Engineer: The target is an ANR family transcriptional regulator from Erwiniaceae.

Target sequence: MPMNPARGRLMNQYAAYALGAVKAERELRYSDAAVLWFKAMHAPCCSKNSDWAEKRNEFCAAAVKRTQGRKNARQRV

Starting nanobody: QLQLVESGGGLVQAGGSMRLSCAASRNLDEYSMGWHRQAPGKQRELVAKISDFGEHAADSVKGRFTISRDNTKNTVYLQMNSLKVEDTAVYYCAARRFGSSYDYWGQGTQVTVSS

A model of the two together, with the target as the first chain:
Amino acid sequence: MPMNPARGRLMNQYAAYALGAVKAERELRYSDAAVLWFKAMHAPCCSKNSDWAEKRNEFCAAAVKRTQGRKNARQRV
Amino acid sequence: QLQLVESGGGLVQAGGSMRLSCAASRNLDEYSMGWHRQAPGKQRELVAKISDFGEHAADSVKGRFTISRDNTKNTVYLQMNSLKVEDTAVYYCAARRFGSSYDYWGQGTQVTVSS
């Protein structure tokens, strides 16, 4: 049956994960973003994109830890 | 602690093939596993990486090198085809658990490609 070119492009795993990760970062959901960047860095893509996703994964994972440390150590809620 | 042991390196003629193995001391769920290489006088570079979510190969080796994993043996492989002299390097197996900033490294195995 006829193939929809848009359907084929919707199966680009790197783009799907990275767009989701960017949205999560903008919403300050760093744990969600870290998971999505982890998936993106293991998807088929050029080396620049994979390296970028890995760096964002590291940033988001560190952001989760910094937020957890501050909540536990300094702030009264 | 995760221990990584590489094997399979050696001498090979240009155009040839070789498979590297990396045996891990424990289950590799939640790990990003990878191969890096370092030629004399150059910086270490990523060759390929694999996790439960897929695999990626560096642009310089795409179409020639394939990373794979056998979870029942806790082993990661690098199949290297169409080898070139510029592929000559020490190849290192590396691992990082999701959410961790710590990398585990093997001792390295020499791959030498002769013309």

Analyst: All structures and effects on binding here are computed estimates, not measurements.

Engineer: Numbering sequentially along each chain, describe the predicted effect of the binder change G99L.

Analyst: None. Gly99 in CDR3 grazes the target's Ala61 and Lys65. Leucine rests against Ala61, but this small hydrophobic contact brings no evident gain. The starting design remains the reference.

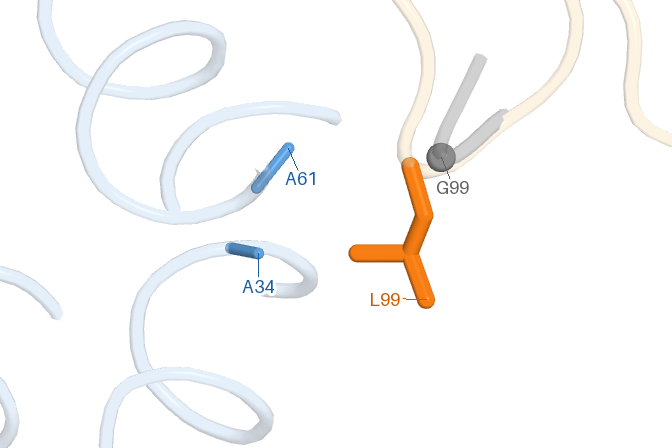
G99L beside target Ala34 and Ala61, with the old residue gray, the new orange and the target's blue. In every panel, a dashed line is a polar contact in that particular model; the text follows the consensus of the predictions, so the two can differ.

Engineer: How do you rate F53I?

Analyst: Very harmful, by the prediction. Phe53 in CDR2 lies against target Phe38 and Lys39, and with isoleucine the binder has no reliable placement. A branched side chain probably cannot replace the flat ring against this helix.

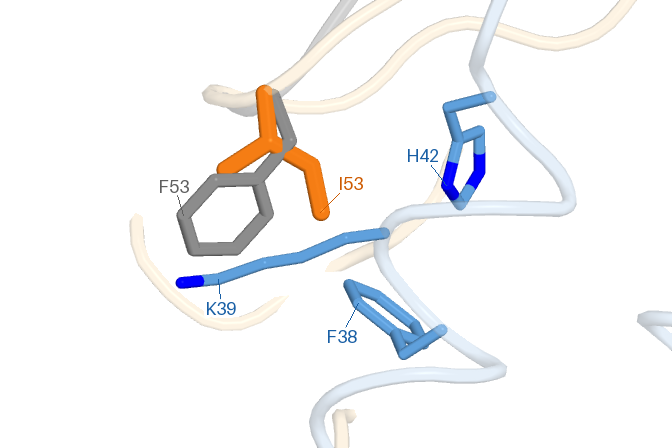
F53I laid onto the reference pose, with target Phe38, Lys39 and His42.

Engineer: True or false: E55L makes a weaker binder.

Analyst: True, it is predicted to be far weaker. Glu55 in CDR2 forms a backbone-to-backbone hydrogen bond with target His42, while the mutant yields no convincing complex. Leucine has the same backbone groups, so that contact alone doesn't explain the loss.

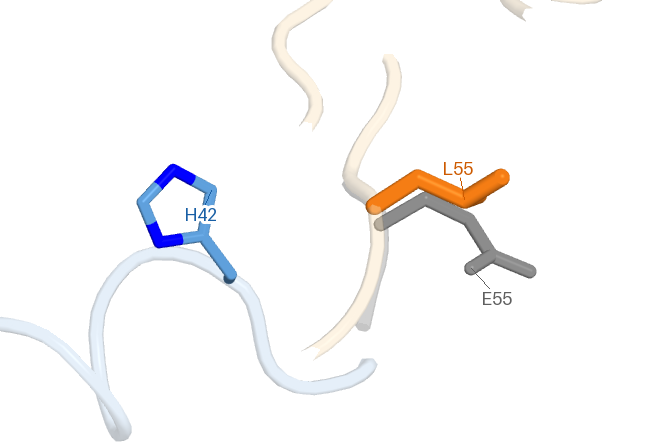
E55L beside target His42.

Engineer: Does binding survive S100G+S101M intact?

Analyst: Yes, and it is predicted to improve. Both CDR3 serines skim target Lys65, whereas Gly100 brushes target Asn57 and Glu58, and Met101 brushes Glu58. The larger shifts are nearby. Binder Arg96 trades its salt bridge with Glu58 for packing on target Met41 and a hydrogen bond to Asn57, which also bonds to the backbone of binder Gly99. Glycine's flexibility may let the loop resettle, though this mutant alone cannot separate the changes. It becomes the reference.

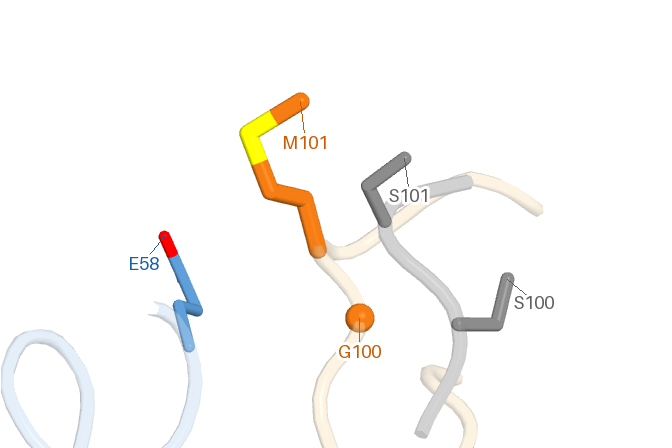
S100G+S101M near target Glu58, with the old binder laid onto the new pose.

Engineer: Does F53W+M101K improve affinity?

Analyst: No, predicted affinity drops sharply. The reference has Phe53 against target Phe38 and Lys39, and Met101 near target Glu58, but the mutant cannot be placed with confidence. Tryptophan may be too bulky there, although the lysine could share the blame.

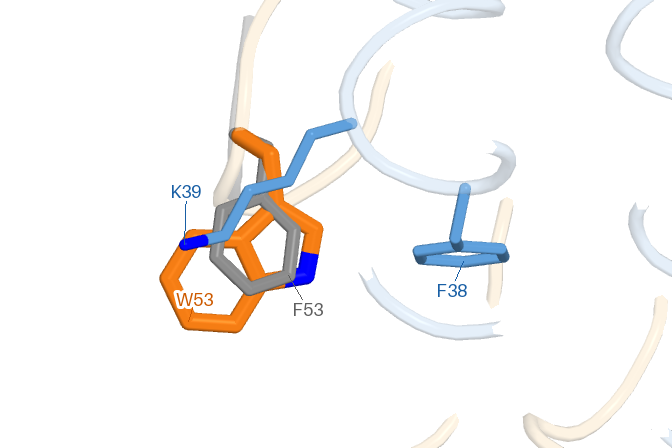
F53W laid onto the reference pose, with target Phe38 and Lys39.

Engineer: What is the expected effect of G100S?

Analyst: Decline. Gly100 lightly touches target Asn57 and Glu58, while serine holds no steady contact. Binder Arg96 regains its salt bridge with Glu58 but leaves target Met41 and Asn57, and binder Lys49 loses a hydrogen bond to the Met41 backbone. This isolates the glycine, which seems to help by letting other residues settle against the target. Gly100 stays.

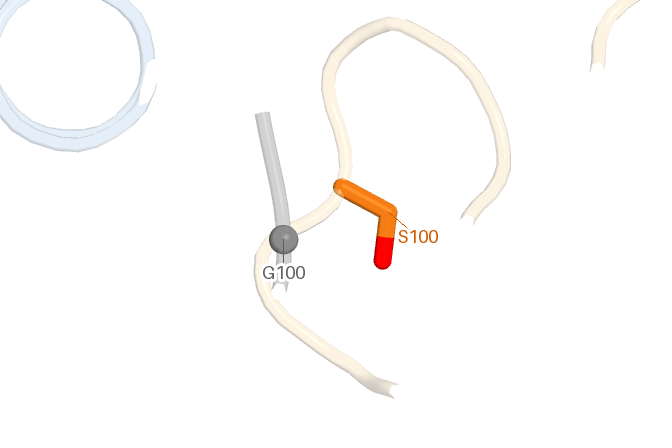
G100S, with no target residue close enough to be drawn.

Engineer: Rate K49R as a change to binding.

Analyst: Beneficial, as modelled. Lys49 in CDR2 packs against target Met41 and His42, hydrogen-bonds to Ser50 and the Met41 backbone, and forms a salt bridge with Glu54. Arginine keeps all this, adding a bond to the Ser50 backbone and packing against Glu54. Its broad guanidinium group can probably reach more partners at once. Binder His56 also gains packing on His42, and binder Arg96 a salt bridge with Glu54. This is the new reference.

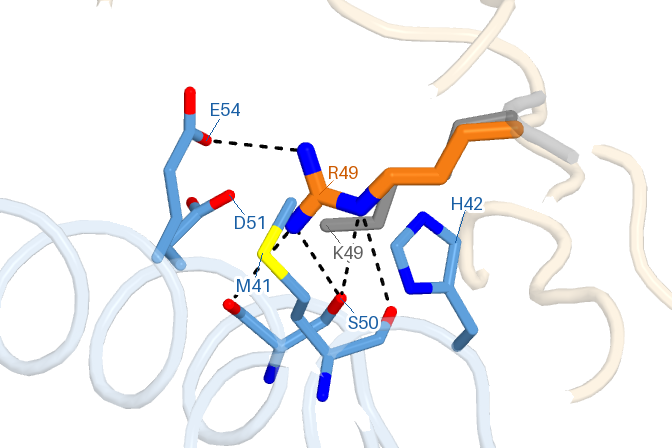
K49R among target Met41, His42, Ser50, Asp51 and Glu54.

Engineer: True or false: G54W weakens binding.

Analyst: True, computed binding is much weaker. Gly54 in CDR2 just reaches target His42, and with tryptophan no credible pose emerges. There may be no room for a side chain, or the turn may need glycine's backbone freedom.

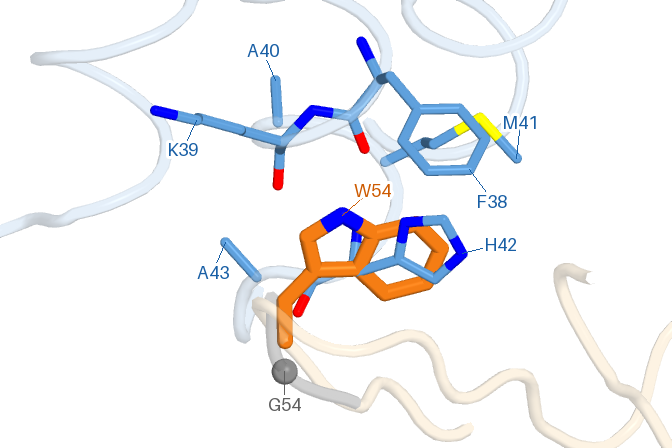
G54W laid onto the reference pose, with the target stretch from Phe38 to Ala43.

Engineer: Does binding come through S32V intact?

Analyst: No, it is expected to weaken greatly. Ser32 in CDR1 sits against target Phe38 and hydrogen-bonds to target His42, while the mutant has no dependable pose. Valine is bulkier and lacks the hydroxyl, and either difference could matter.

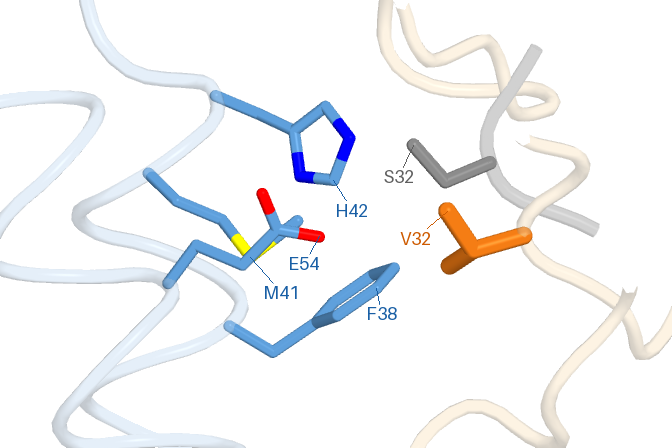
S32V with target Phe38, Met41, His42 and Glu54.

Engineer: Tell me whether Y102F improves affinity.

Analyst: No, modelled affinity drops. Tyr102 in CDR3 only grazes target Glu54, and phenylalanine makes no consistent contact. The hydroxyl may suit this polar edge, but so faint a contact explains little.

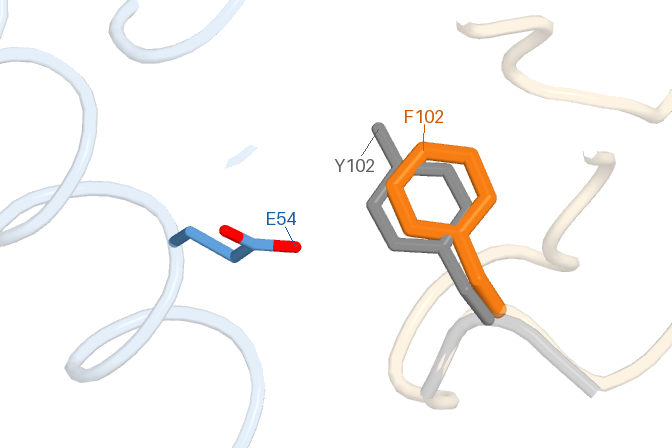
Y102F near target Glu54.

Engineer: Give me a verdict on the predicted consequence of R49Y.

Analyst: Decline, and a steep one. Arg49 ties together target Met41, His42, Ser50 and Glu54, whereas the mutant finds no convincing position. Tyrosine lacks the positive charge and flexible reach that lysine and arginine share, which this site appears to need.

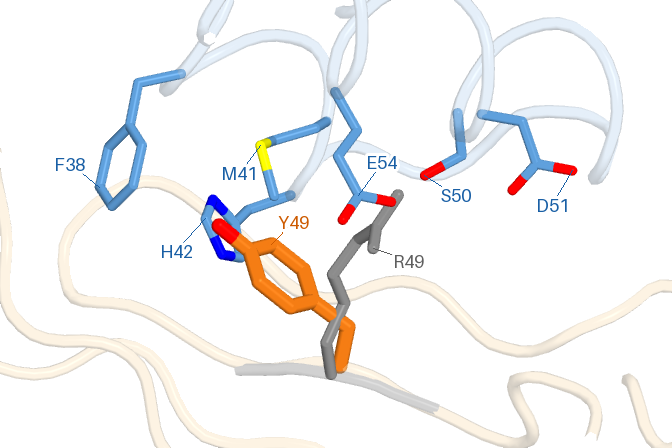
R49Y laid onto the reference pose, with target residues including Met41, His42, Ser50 and Glu54.

Engineer: How would you rate G54T+H56L?

Analyst: Very harmful, the prediction suggests. Gly54 skims target His42, and His56, also in CDR2, nestles against target His42, Cys45 and Ser50. The mutant gives no trustworthy complex. Threonine might crowd the turn and leucine might fit poorly in the ring's place, but their effects can't be separated.

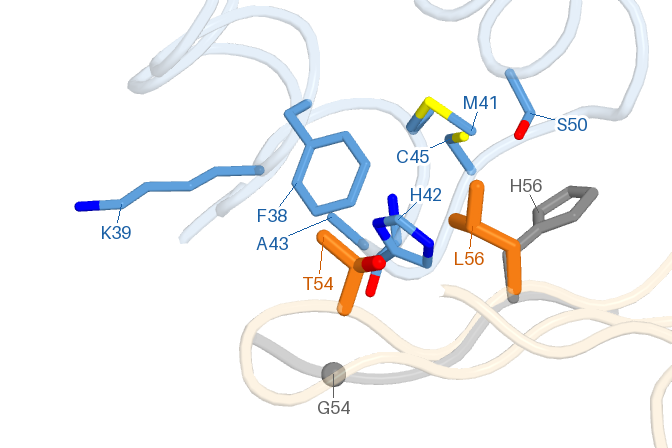
G54T+H56L laid onto the reference pose, with target residues including His42, Cys45 and Ser50.

Engineer: True or false: R49K+H56Y gives a weaker binder.

Analyst: True, predicted binding weakens. The binder sits differently, and Lys49 keeps only packing on target Met41, without arginine's hydrogen bonds or salt bridge. Tyr56 lies against target Phe38 and His42, losing histidine's contacts with Cys45 and Ser50. Lysine makes its polar contacts in earlier designs, so tyrosine is the likelier cause of the shift, though both changes may cost something.

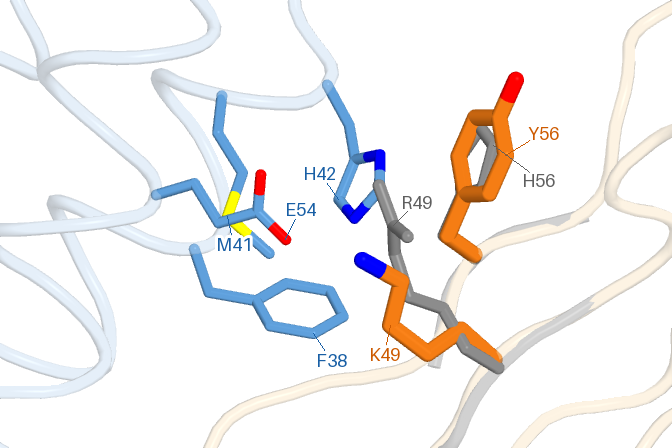
R49K+H56Y with target Phe38, Met41, His42 and Glu54, the old binder laid onto the new pose.

Engineer: Does binding survive A57Y+R96F intact?

Analyst: No, it weakens severely in the prediction. Ala57 in CDR2 hardly reaches target Cys45, while Arg96 engages target Met41, Glu54 and Asn57. The mutant's placement is uncertain. Phenylalanine cannot supply arginine's salt bridge or side-chain hydrogen bonds, a plausible cause, but tyrosine's bulk may contribute.

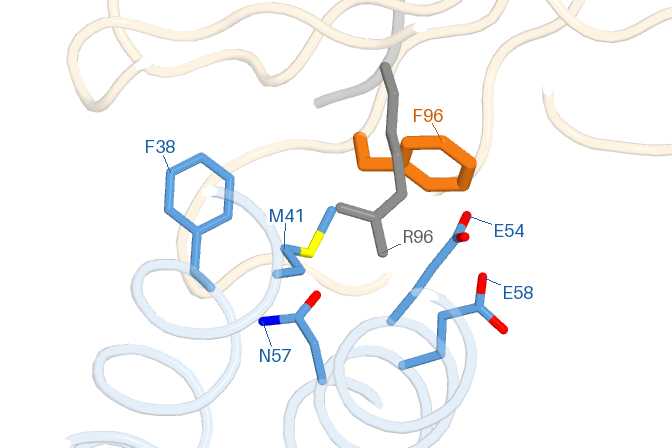
R96F with target Phe38, Met41, Glu54, Asn57 and Glu58.

Engineer: Does M101S improve affinity for the target?

Analyst: Yes, predicted affinity improves. Methionine and serine both merely brush target Glu58, so the contacts don't show why. A small polar residue may suit the rim of the interface better than a long hydrophobic one. This mutant becomes the reference.

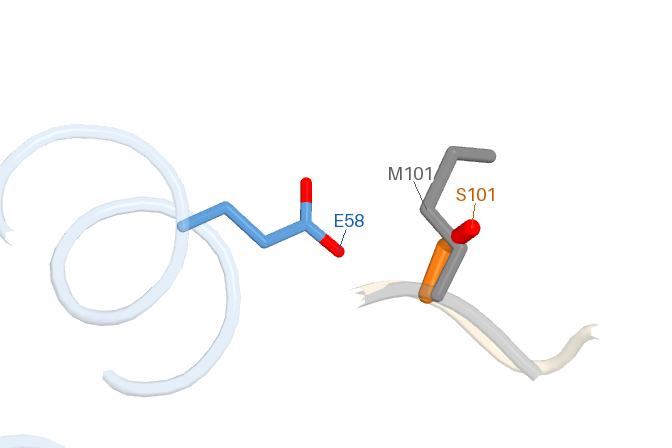
M101S near target Glu58.

Engineer: Describe the computed effect of H56F.

Analyst: Decline. His56 touches target His42, Cys45 and Ser50, whereas Phe56 meets target Phe38 and His42 in an altered pose. Tyrosine behaves similarly, suggesting that the smaller, polar histidine ring helps keep the binder beside the target's Cys45 loop.

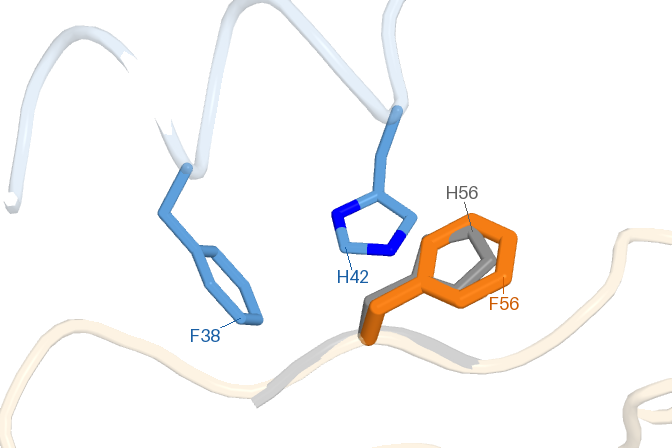
H56F with target Phe38 and His42, the old binder laid onto the new pose.

Engineer: Which design is best overall?

Analyst: The one carrying K49R+S100G, with position 101 back at its starting serine. It is predicted to bind far better than the starting design, with moderate confidence in the modelled interface.

Final sequence: QLQLVESGGGLVQAGGSMRLSCAASRNLDEYSMGWHRQAPGKQRELVARISDFGEHAADSVKGRFTISRDNTKNTVYLQMNSLKVEDTAVYYCAARRFGGSYDYWGQGTQVTVSS

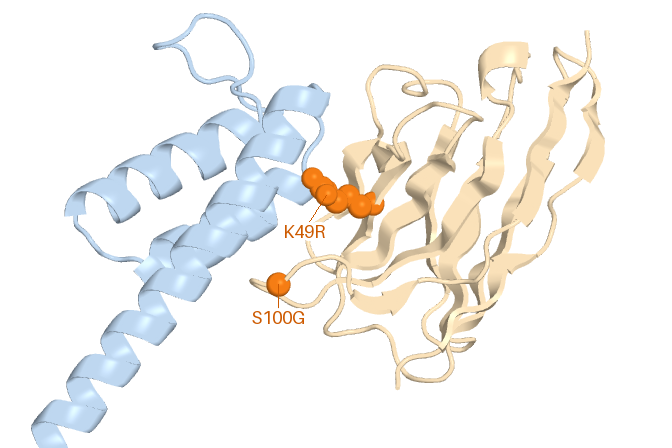
The final complex, with the target pale blue, the binder pale orange and the changes K49R+S100G as orange spheres.

Engineer: What does this target want from a binder?

Analyst: The predictions favor a close fit around target Phe38 and His42. On the binder, that means small hydroxyl residues, Ser32 and Ser51, bonding to His42, and aromatic rings, Phe53 and Phe98, against Phe38. They also favor keeping binder Gly54, Glu55 and His56.

Target Glu54 appears to want positive, hydrogen-bonding partners: binder Arg96, and arginine over lysine at 49. In CDR3, glycine is preferred at 100, serine at 101 and tyrosine at 102. The binder's framework residues Asp59 and Lys62 hydrogen-bond to target Ser47 and Cys45 respectively, though their roles, like those of Ser51 and Phe98, rest on modelled contacts alone.

The predictions argue against bulk at binder position 54, larger rings at 56, replacing the ring at 53 with a branched chain, and trading the polar residues at 32, 49 or 55 for more hydrophobic ones.